Scientist: How does a nanobody grip a patch of small side chains and exposed backbone with an arginine beside it? That is the problem posed by ferrous iron transport protein A from unclassified Deltaproteobacteria.

The target sequence is: MMKYTPLPTPTVTSNEPIELSSLSVGDAAVITSVIQDSTMRRLQALGFVPGTAIRVIRRAPLGDPTEYELRGTRISLRKNEARRIRIQLSA

The starting nanobody is: QVQLVESGGGLVRTGGSLRLSCAASGSISGRNFMKWYRQAPGLQREWIATIDSKDQIYYASSVEGRFTGSRENEETVYLYLNNLEPEDTAVYYCEVLIFRRLKNYWGQGTQVTVSS

Backbone model:
């Protein structure tokens, strides 16, 4: 069986940022900010920068890591990495 | 359709400064993200800065403190390049992502050459 039951897209009705880690497979969003620290330089080099469109592709069987697509490339992040990235859902 | 045109590149000596501009055709009002990248010959394109139309500007650590972004109006942003060094030599590109459509557009680039 497959995922033809559409999941409702979360509607953000507040100004609070949403963490990338909270998105479901199939969601699309734009990165709005990234918490800057010494570990985040690698993510910047991989394209996780403000103003980048991103889509959730799949989640590993145990729920972590999650594979994302951005700029035509697929990259997996662990949940603790994705929590540092803020996004706005596209619709 | 949005077209972006970068300008302001040129040849400068080490320690010099330049102002790059990126101008969009037509209105790009609404939430958008105008980004600057650069690419030296044989290297990967490097993100430099993002100017969020809402209120924030972000910089790559490699240029923070030397480069400053700003927005003049809905169609035009700048990148001020200060204390330039030869490793800053590259083609500088502007990109805009229009939030509601998840649509991005690129400029053709402007050459910056820093001589020793």
């Amino acid at each position: 069986m497959m995922k033809y039951t559409p999941l409702p897209t979360p509607t953000v009705t507040s100004n609070e940022p949403i963490e990338l880690s909270s998105l479901s497979v199939g969601d699309a969003a734009v990165i709005t900010s990234v918490i800057q620290d010494s570990t985040m330089r690698r993510l910047q080099a991989l394209g996780f920068v403000p103003g980048t469109a991103i889509r959730v592709i799949r989640r590993a069987p145990l729920g972590d890591p999650t594979e994302y697509e951005l700029r035509g490339t697929r990259i997996s992040l662990r949940k603790n990495e994705a929590r540092r990235i803020r996004i706005q859902l596209s619709a | 359709q949005v077209q972006l045109v970068e300008s302001g590149g040129g040849l400068v000596r080490t320690g010099g400064s330049l102002r790059l501009s990126c101008a969009a055709s037509g209105s790009i009002s609404g939430r958008n993200f105008m980004k600057w990248y650069r690419q030296a010959p044989g290297l990967q394109r490097e993100w430099i800065a993002t100017i969020d139309s809402k209120d924030q500007i972000y910089y790559a650590s490699s240029v923070e403190g030397r480069f400053t972004g700003s927005r003049e109006n809905e169609e035009t942003v700048y990148l001020y390049l200060n204390n330039l060094e030869p490793e800053d030599t590259a083609v500088y590109y502007c990109e805009v992502l229009i939030f509601r459509r998840l649509k991005n557009y690129w400029g053709q680039g402007t050459q910056v050459t820093v001589s020793s």

Colleague: It has to cover nonpolar surface while satisfying the polar groups it buries. All structures and binding changes here are computed predictions, not observations. Numbering runs sequentially along each chain, with no antibody scheme, and substitutions are always in the binder.

Scientist: Is Phe33→Val with Phe99→His bad news for binding?

Colleague: Yes, predicted binding suffers badly. Phe33 in CDR1 rests against target Val30, Thr32 and Gly51, while Phe99 in CDR3 covers target Val30, Gln88 and Ser90. The variant has no reliable pose. Lost nonpolar coverage is a plausible cause, but neither substitution can be singled out.

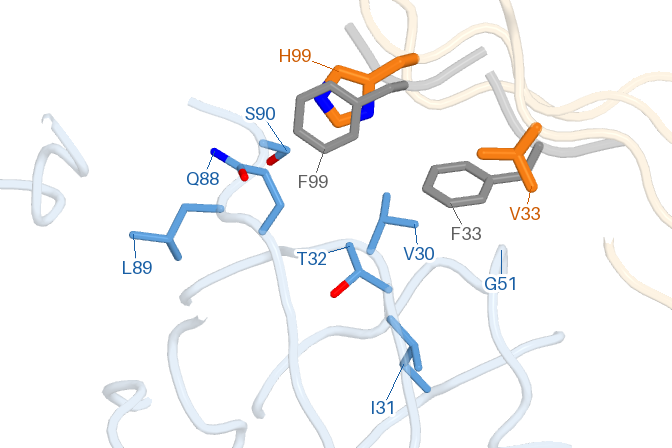
Phe33→Val and Phe99→His overlaid on the earlier pose near target Val30 and Gln88, with old side chains gray, new ones orange and target residues blue. Dashes in these pictures mark polar contacts in a single prediction; the text follows the consensus of the predictions, so the two can differ.

Scientist: Does Glu95→Trp tighten or loosen the complex?

Colleague: It greatly loosens the modelled complex. Glu95 in CDR3 forms a salt bridge with target Arg71. Bulky, neutral tryptophan cannot replace that charge pairing, and no convincing docking emerges.

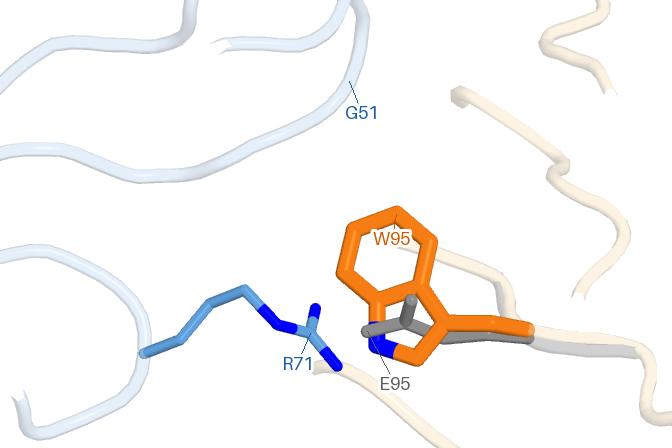
Glu95→Trp overlaid on the earlier pose, beside target Gly51 and Arg71.

Scientist: Would Asn104→Tyr count as affinity-maturing?

Colleague: Yes, predicted affinity improves, making this the working design. Asn104 in CDR3 has no steady contact, whereas tyrosine hydrogen-bonds to the backbone of target Ala53 and lies against target Arg71. Its longer reach and flat ring probably make both possible.

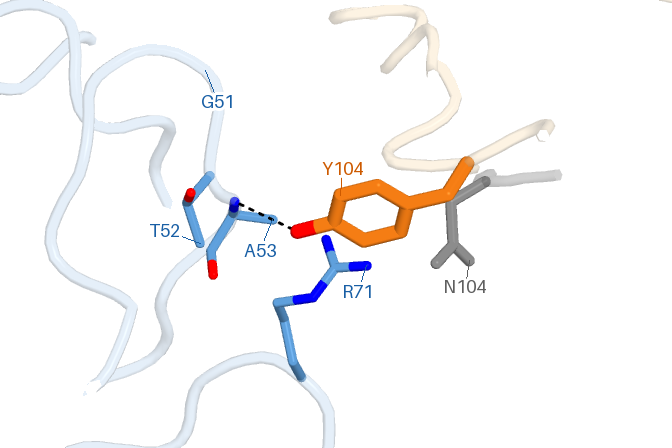
Asn104→Tyr beside target Ala53 and Arg71.

Scientist: Is binding lost with Phe33→Asp and Phe99→Asn?

Colleague: Yes, predicted binding declines steeply, leaving no dependable pose. Both rings touch target Val30, and small polar replacements probably make poor partners for that hydrocarbon side chain.

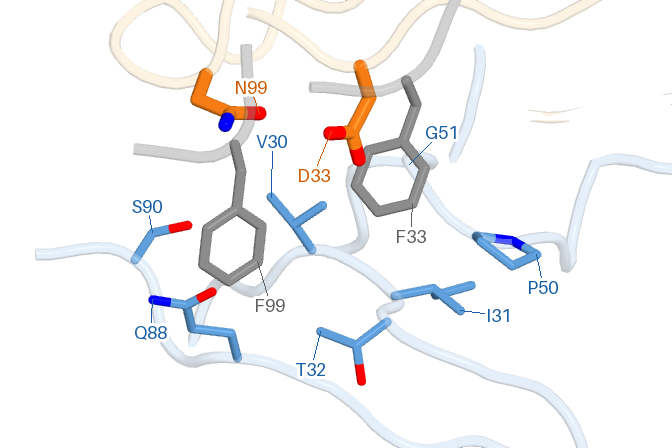
Phe33→Asp and Phe99→Asn with target Val30, Gly51 and Gln88.

Scientist: After Ile98→Val, does binding go down?

Colleague: Yes, it goes down in the prediction. Neither residue at this CDR3 position steadily touches the target. Elsewhere, binder Ser61 loses a hydrogen bond to target Arg41, but the local contacts don't explain the decline.

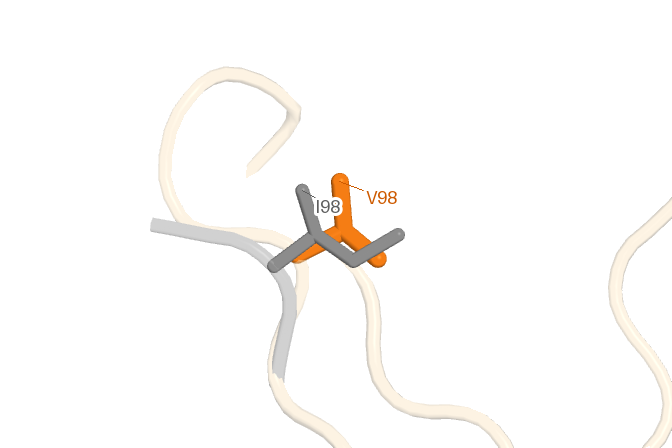
Ile98→Val, with the old binder overlaid on the new pose and no target residue close enough to draw.

Scientist: How does Leu102→Thr affect recognition of the target?

Colleague: Predicted recognition suffers. Leu102 in CDR3 sits against target Ser90, while threonine only grazes target Ala53 and Ser90. It may be too short to fill the space.

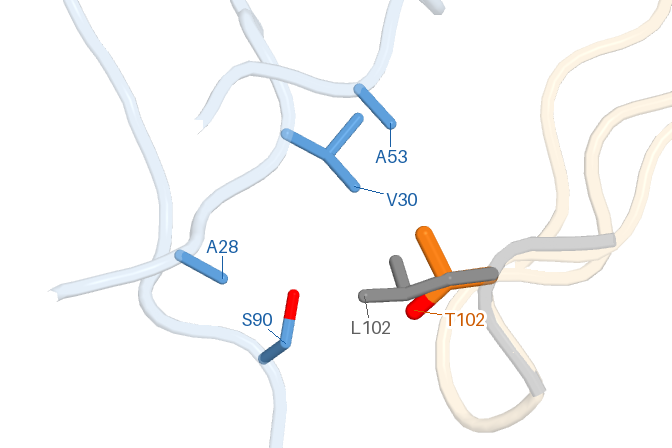
Leu102→Thr near target Ala53 and Ser90.

Scientist: Is Tyr59→Phe with Tyr104→Arg bad news?

Colleague: Yes, computed binding is far weaker, with no trustworthy pose. Tyr59 in CDR2 hydrogen-bonds to target Gln36 through its own backbone, which phenylalanine could also do. Suspicion therefore falls on losing Tyr104's contacts with target Ala53 and Arg71, though this pair cannot settle it.

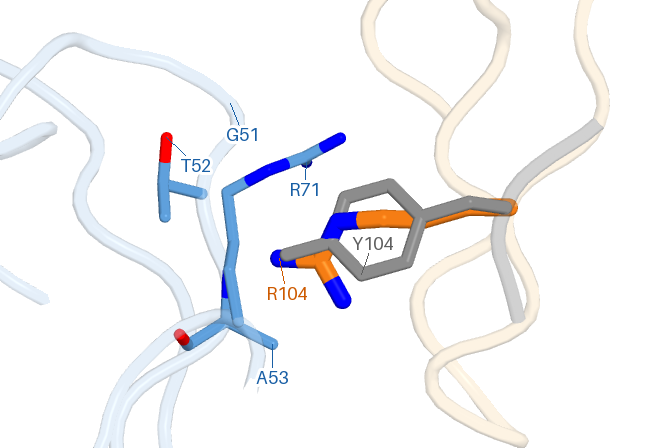
Tyr104→Arg overlaid on the earlier pose, near target Ala53 and Arg71.

Scientist: Does Thr50→His tighten or loosen the complex?

Colleague: It loosens the modelled complex severely. Thr50 in CDR2 nestles against target Pro50 and hydrogen-bonds to its backbone. Histidine yields no reliable placement, perhaps because that close fit needs a small hydroxyl-bearing side chain.

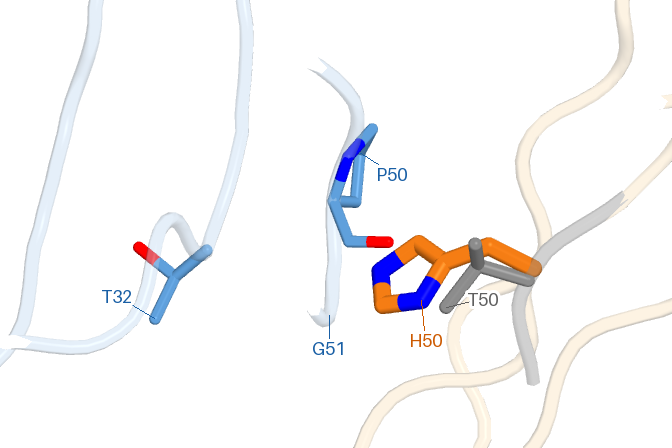
Thr50→His overlaid on the earlier pose, beside target Pro50 and Gly51.

Scientist: Would Tyr104→Arg alone mature affinity?

Colleague: No, it sharply erodes predicted affinity even with Tyr59 intact, and the docking becomes uncertain. It removes the tyrosine that spans target Ala53 and Arg71, and probably brings a repelling positive charge near that arginine.

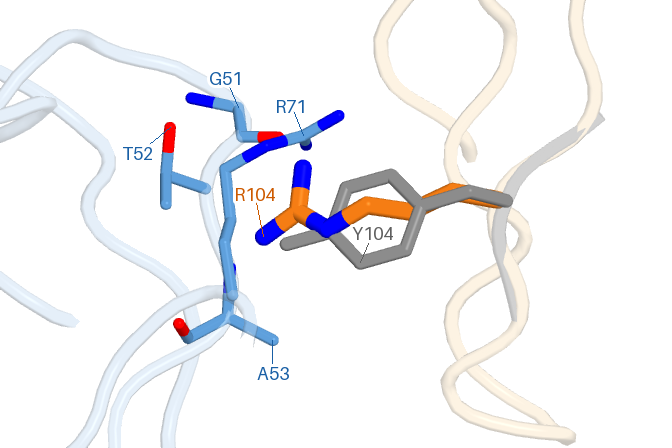
Tyr104→Arg overlaid on the earlier pose, with target Thr52, Ala53 and Arg71.

Scientist: Is binding lost with Arg31→Gln and Leu97→Phe?

Colleague: Yes, predicted binding declines. Position 31 in CDR1 keeps its hydrogen bond to target Gln88. In CDR3, however, Leu97 touches target Val30, Thr52 and Ala53, while phenylalanine retains only Ala53. A rigid ring may fit less well, though the two substitutions aren't separated.

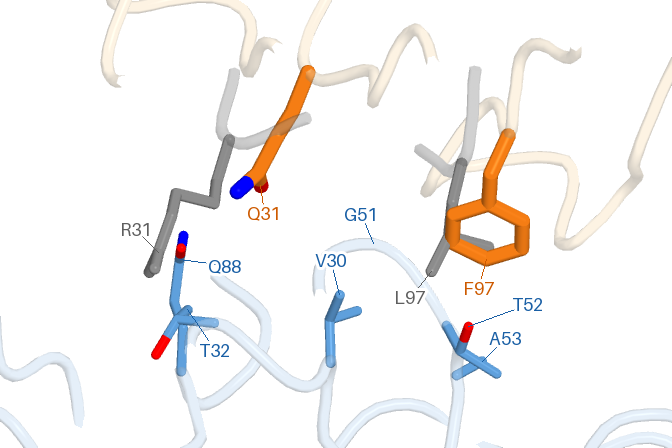
Arg31→Gln and Leu97→Phe with target Val30, Ala53 and Gln88.

Scientist: Does binding go down after Glu95→Phe?

Colleague: Yes, far down in the model, with no credible pose. Like tryptophan, phenylalanine gives up the salt bridge to target Arg71, suggesting that a ring cannot stand in for the carboxylate here.

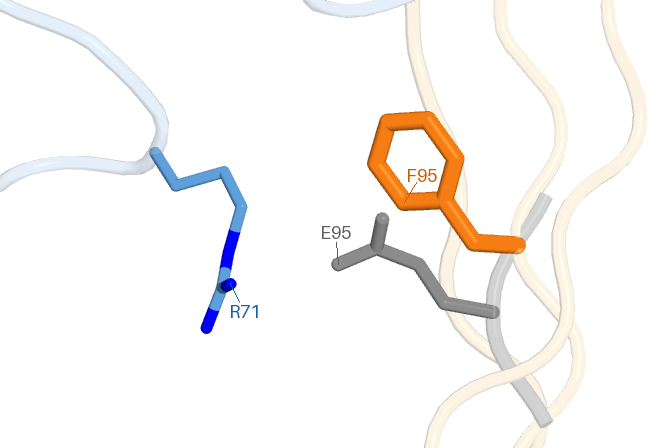
Glu95→Phe with target Arg71.

Scientist: What do Tyr58→Ser and Arg101→Glu do to recognition?

Colleague: Predicted recognition improves, and both join Tyr104 in the working design. Tyr58 in CDR2 hydrogen-bonds to the backbone of target Thr32 and touches target Ser33 and Pro50; serine keeps only the Pro50 contact. Position 101 in CDR3 has no steady contact either way. Meanwhile, binder Ser61 gains a backbone hydrogen bond to target Gln36 and loses its bond to target Arg41. The binder may settle differently or benefit from the changed charge, but the contacts offer no clear explanation.

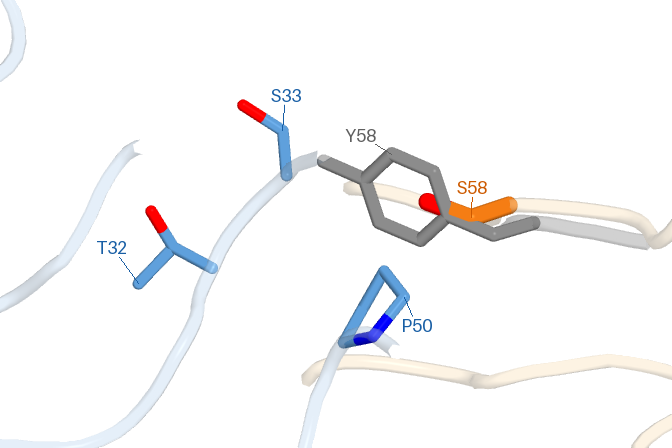
Tyr58→Ser beside target Thr32, Ser33 and Pro50.

Scientist: Is Arg31→Ile with Thr50→Ile bad news?

Colleague: Yes, expected binding suffers heavily, and no pose is dependable. Arg31 hydrogen-bonds to target Gln88, and Thr50 to the backbone of target Pro50. Isoleucine's side chain can do neither, so either loss could matter.

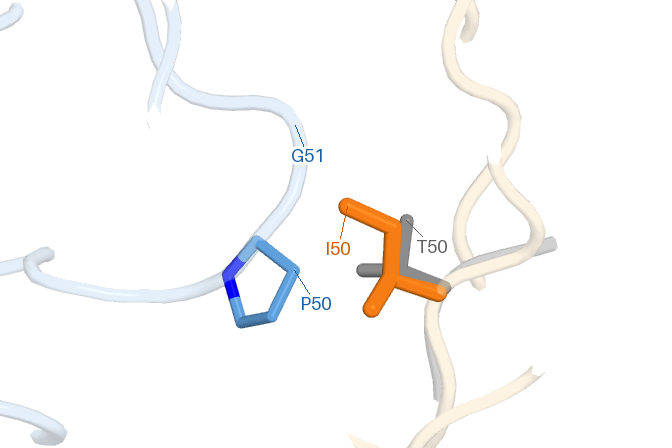
Thr50→Ile overlaid on the earlier pose, near target Pro50 and Gly51.

Scientist: Does Thr50→Asp tighten or loosen the complex?

Colleague: It makes the modelled complex much looser. The binder adopts a different pose, with aspartate forming a salt bridge to target Lys79 in place of threonine's contacts with target Pro50. A carboxylate cannot donate a hydrogen bond as a hydroxyl does, and the new pairing apparently fails to compensate.

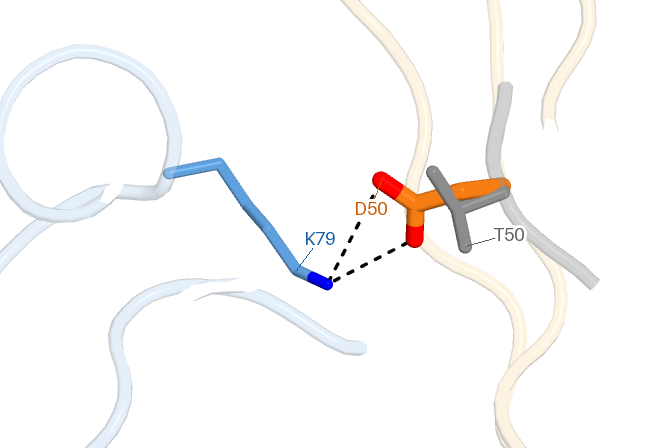
Thr50→Asp with target Lys79, the old binder overlaid on the new pose.

Scientist: Would Thr50→His with Leu102→Arg be affinity-maturing?

Colleague: No, predicted affinity erodes drastically, without a convincing pose. The residues contacting target Pro50 and Ser90 are both replaced. Histidine alone is already very damaging, so arginine's contribution is unclear.

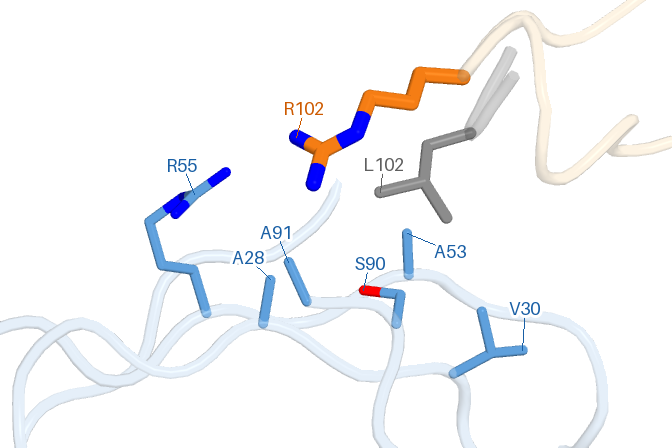
Leu102→Arg overlaid on the earlier pose, near target Ala53, Arg55 and Ser90.

Scientist: Is binding lost with Phe99→Asp and Tyr104→Glu?

Colleague: Yes, computed binding falls steeply, and the binder cannot be placed reliably. The rings covering target Val30 and Arg71 both give way to carboxylates. Any attraction to that arginine is probably outweighed by lost packing and the cost of burying charge.

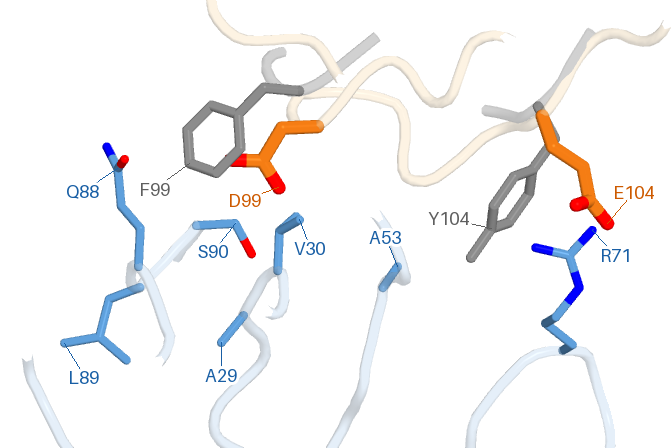
Phe99→Asp and Tyr104→Glu overlaid on the earlier pose, with target Val30, Arg71 and Gln88.

Scientist: After Phe33→His, does binding go down?

Colleague: Yes, predicted binding drops a long way. Histidine still touches target Val30 and Gly51 but loses target Thr32. Binder Arg31 and Phe99 also lose target Gln88, and binder Leu97 loses target Thr52. The larger, less polar phenylalanine may help seat these other residues.

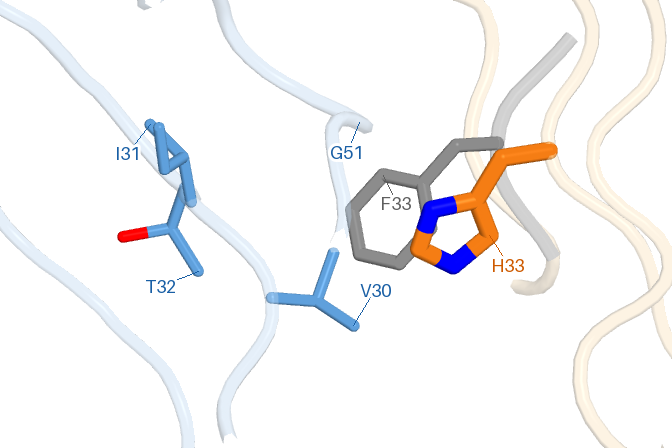
Phe33→His beside target Val30, Thr32 and Gly51.

Scientist: Which design comes out best?

Colleague: The one carrying Tyr58→Ser, Arg101→Glu and Asn104→Tyr. It is predicted to bind far better than the start, with moderate confidence in its interface.

Its sequence is: QVQLVESGGGLVRTGGSLRLSCAASGSISGRNFMKWYRQAPGLQREWIATIDSKDQISYASSVEGRFTGSRENEETVYLYLNNLEPEDTAVYYCEVLIFRELKYYWGQGTQVTVSS

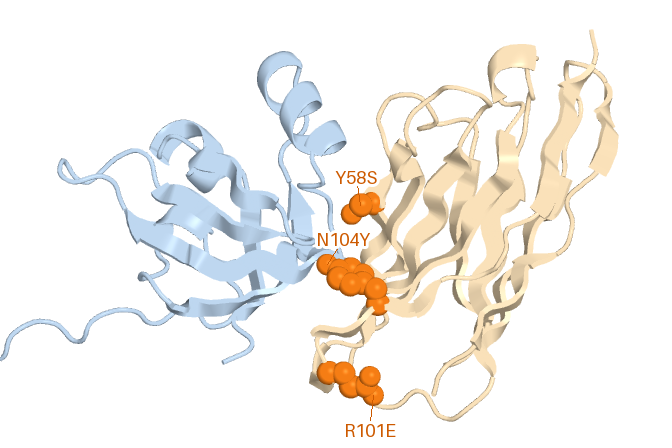
The whole final complex, with the target pale blue, the binder pale orange and side chains that differ from the start as orange spheres.

Scientist: So what does this target want from a binder?

Colleague: The predictions favor nonpolar coverage of target Val30 by binder Phe33, Leu97 and Phe99, with binder Leu102 reaching target Ser90. They favor hydroxyls that meet exposed backbone: binder Thr50 at target Pro50, and binder Tyr104 at target Ala53. Target Arg71 is best served by a negative charge at binder position 95 and a ring at 104. Binder Lys35 and Trp47 also contact the stretch around target Pro50, though no variant tests them.

Binder Ser58 and Glu101 are favored as a pair, with their separate effects unknown. The predictions argue against making the interface phenylalanines smaller or more polar, replacing Thr50 with bulk or charge, putting a ring at 95 or putting arginine at 104. Even binder Ile98, with no steady target contact, is better kept than trimmed to valine.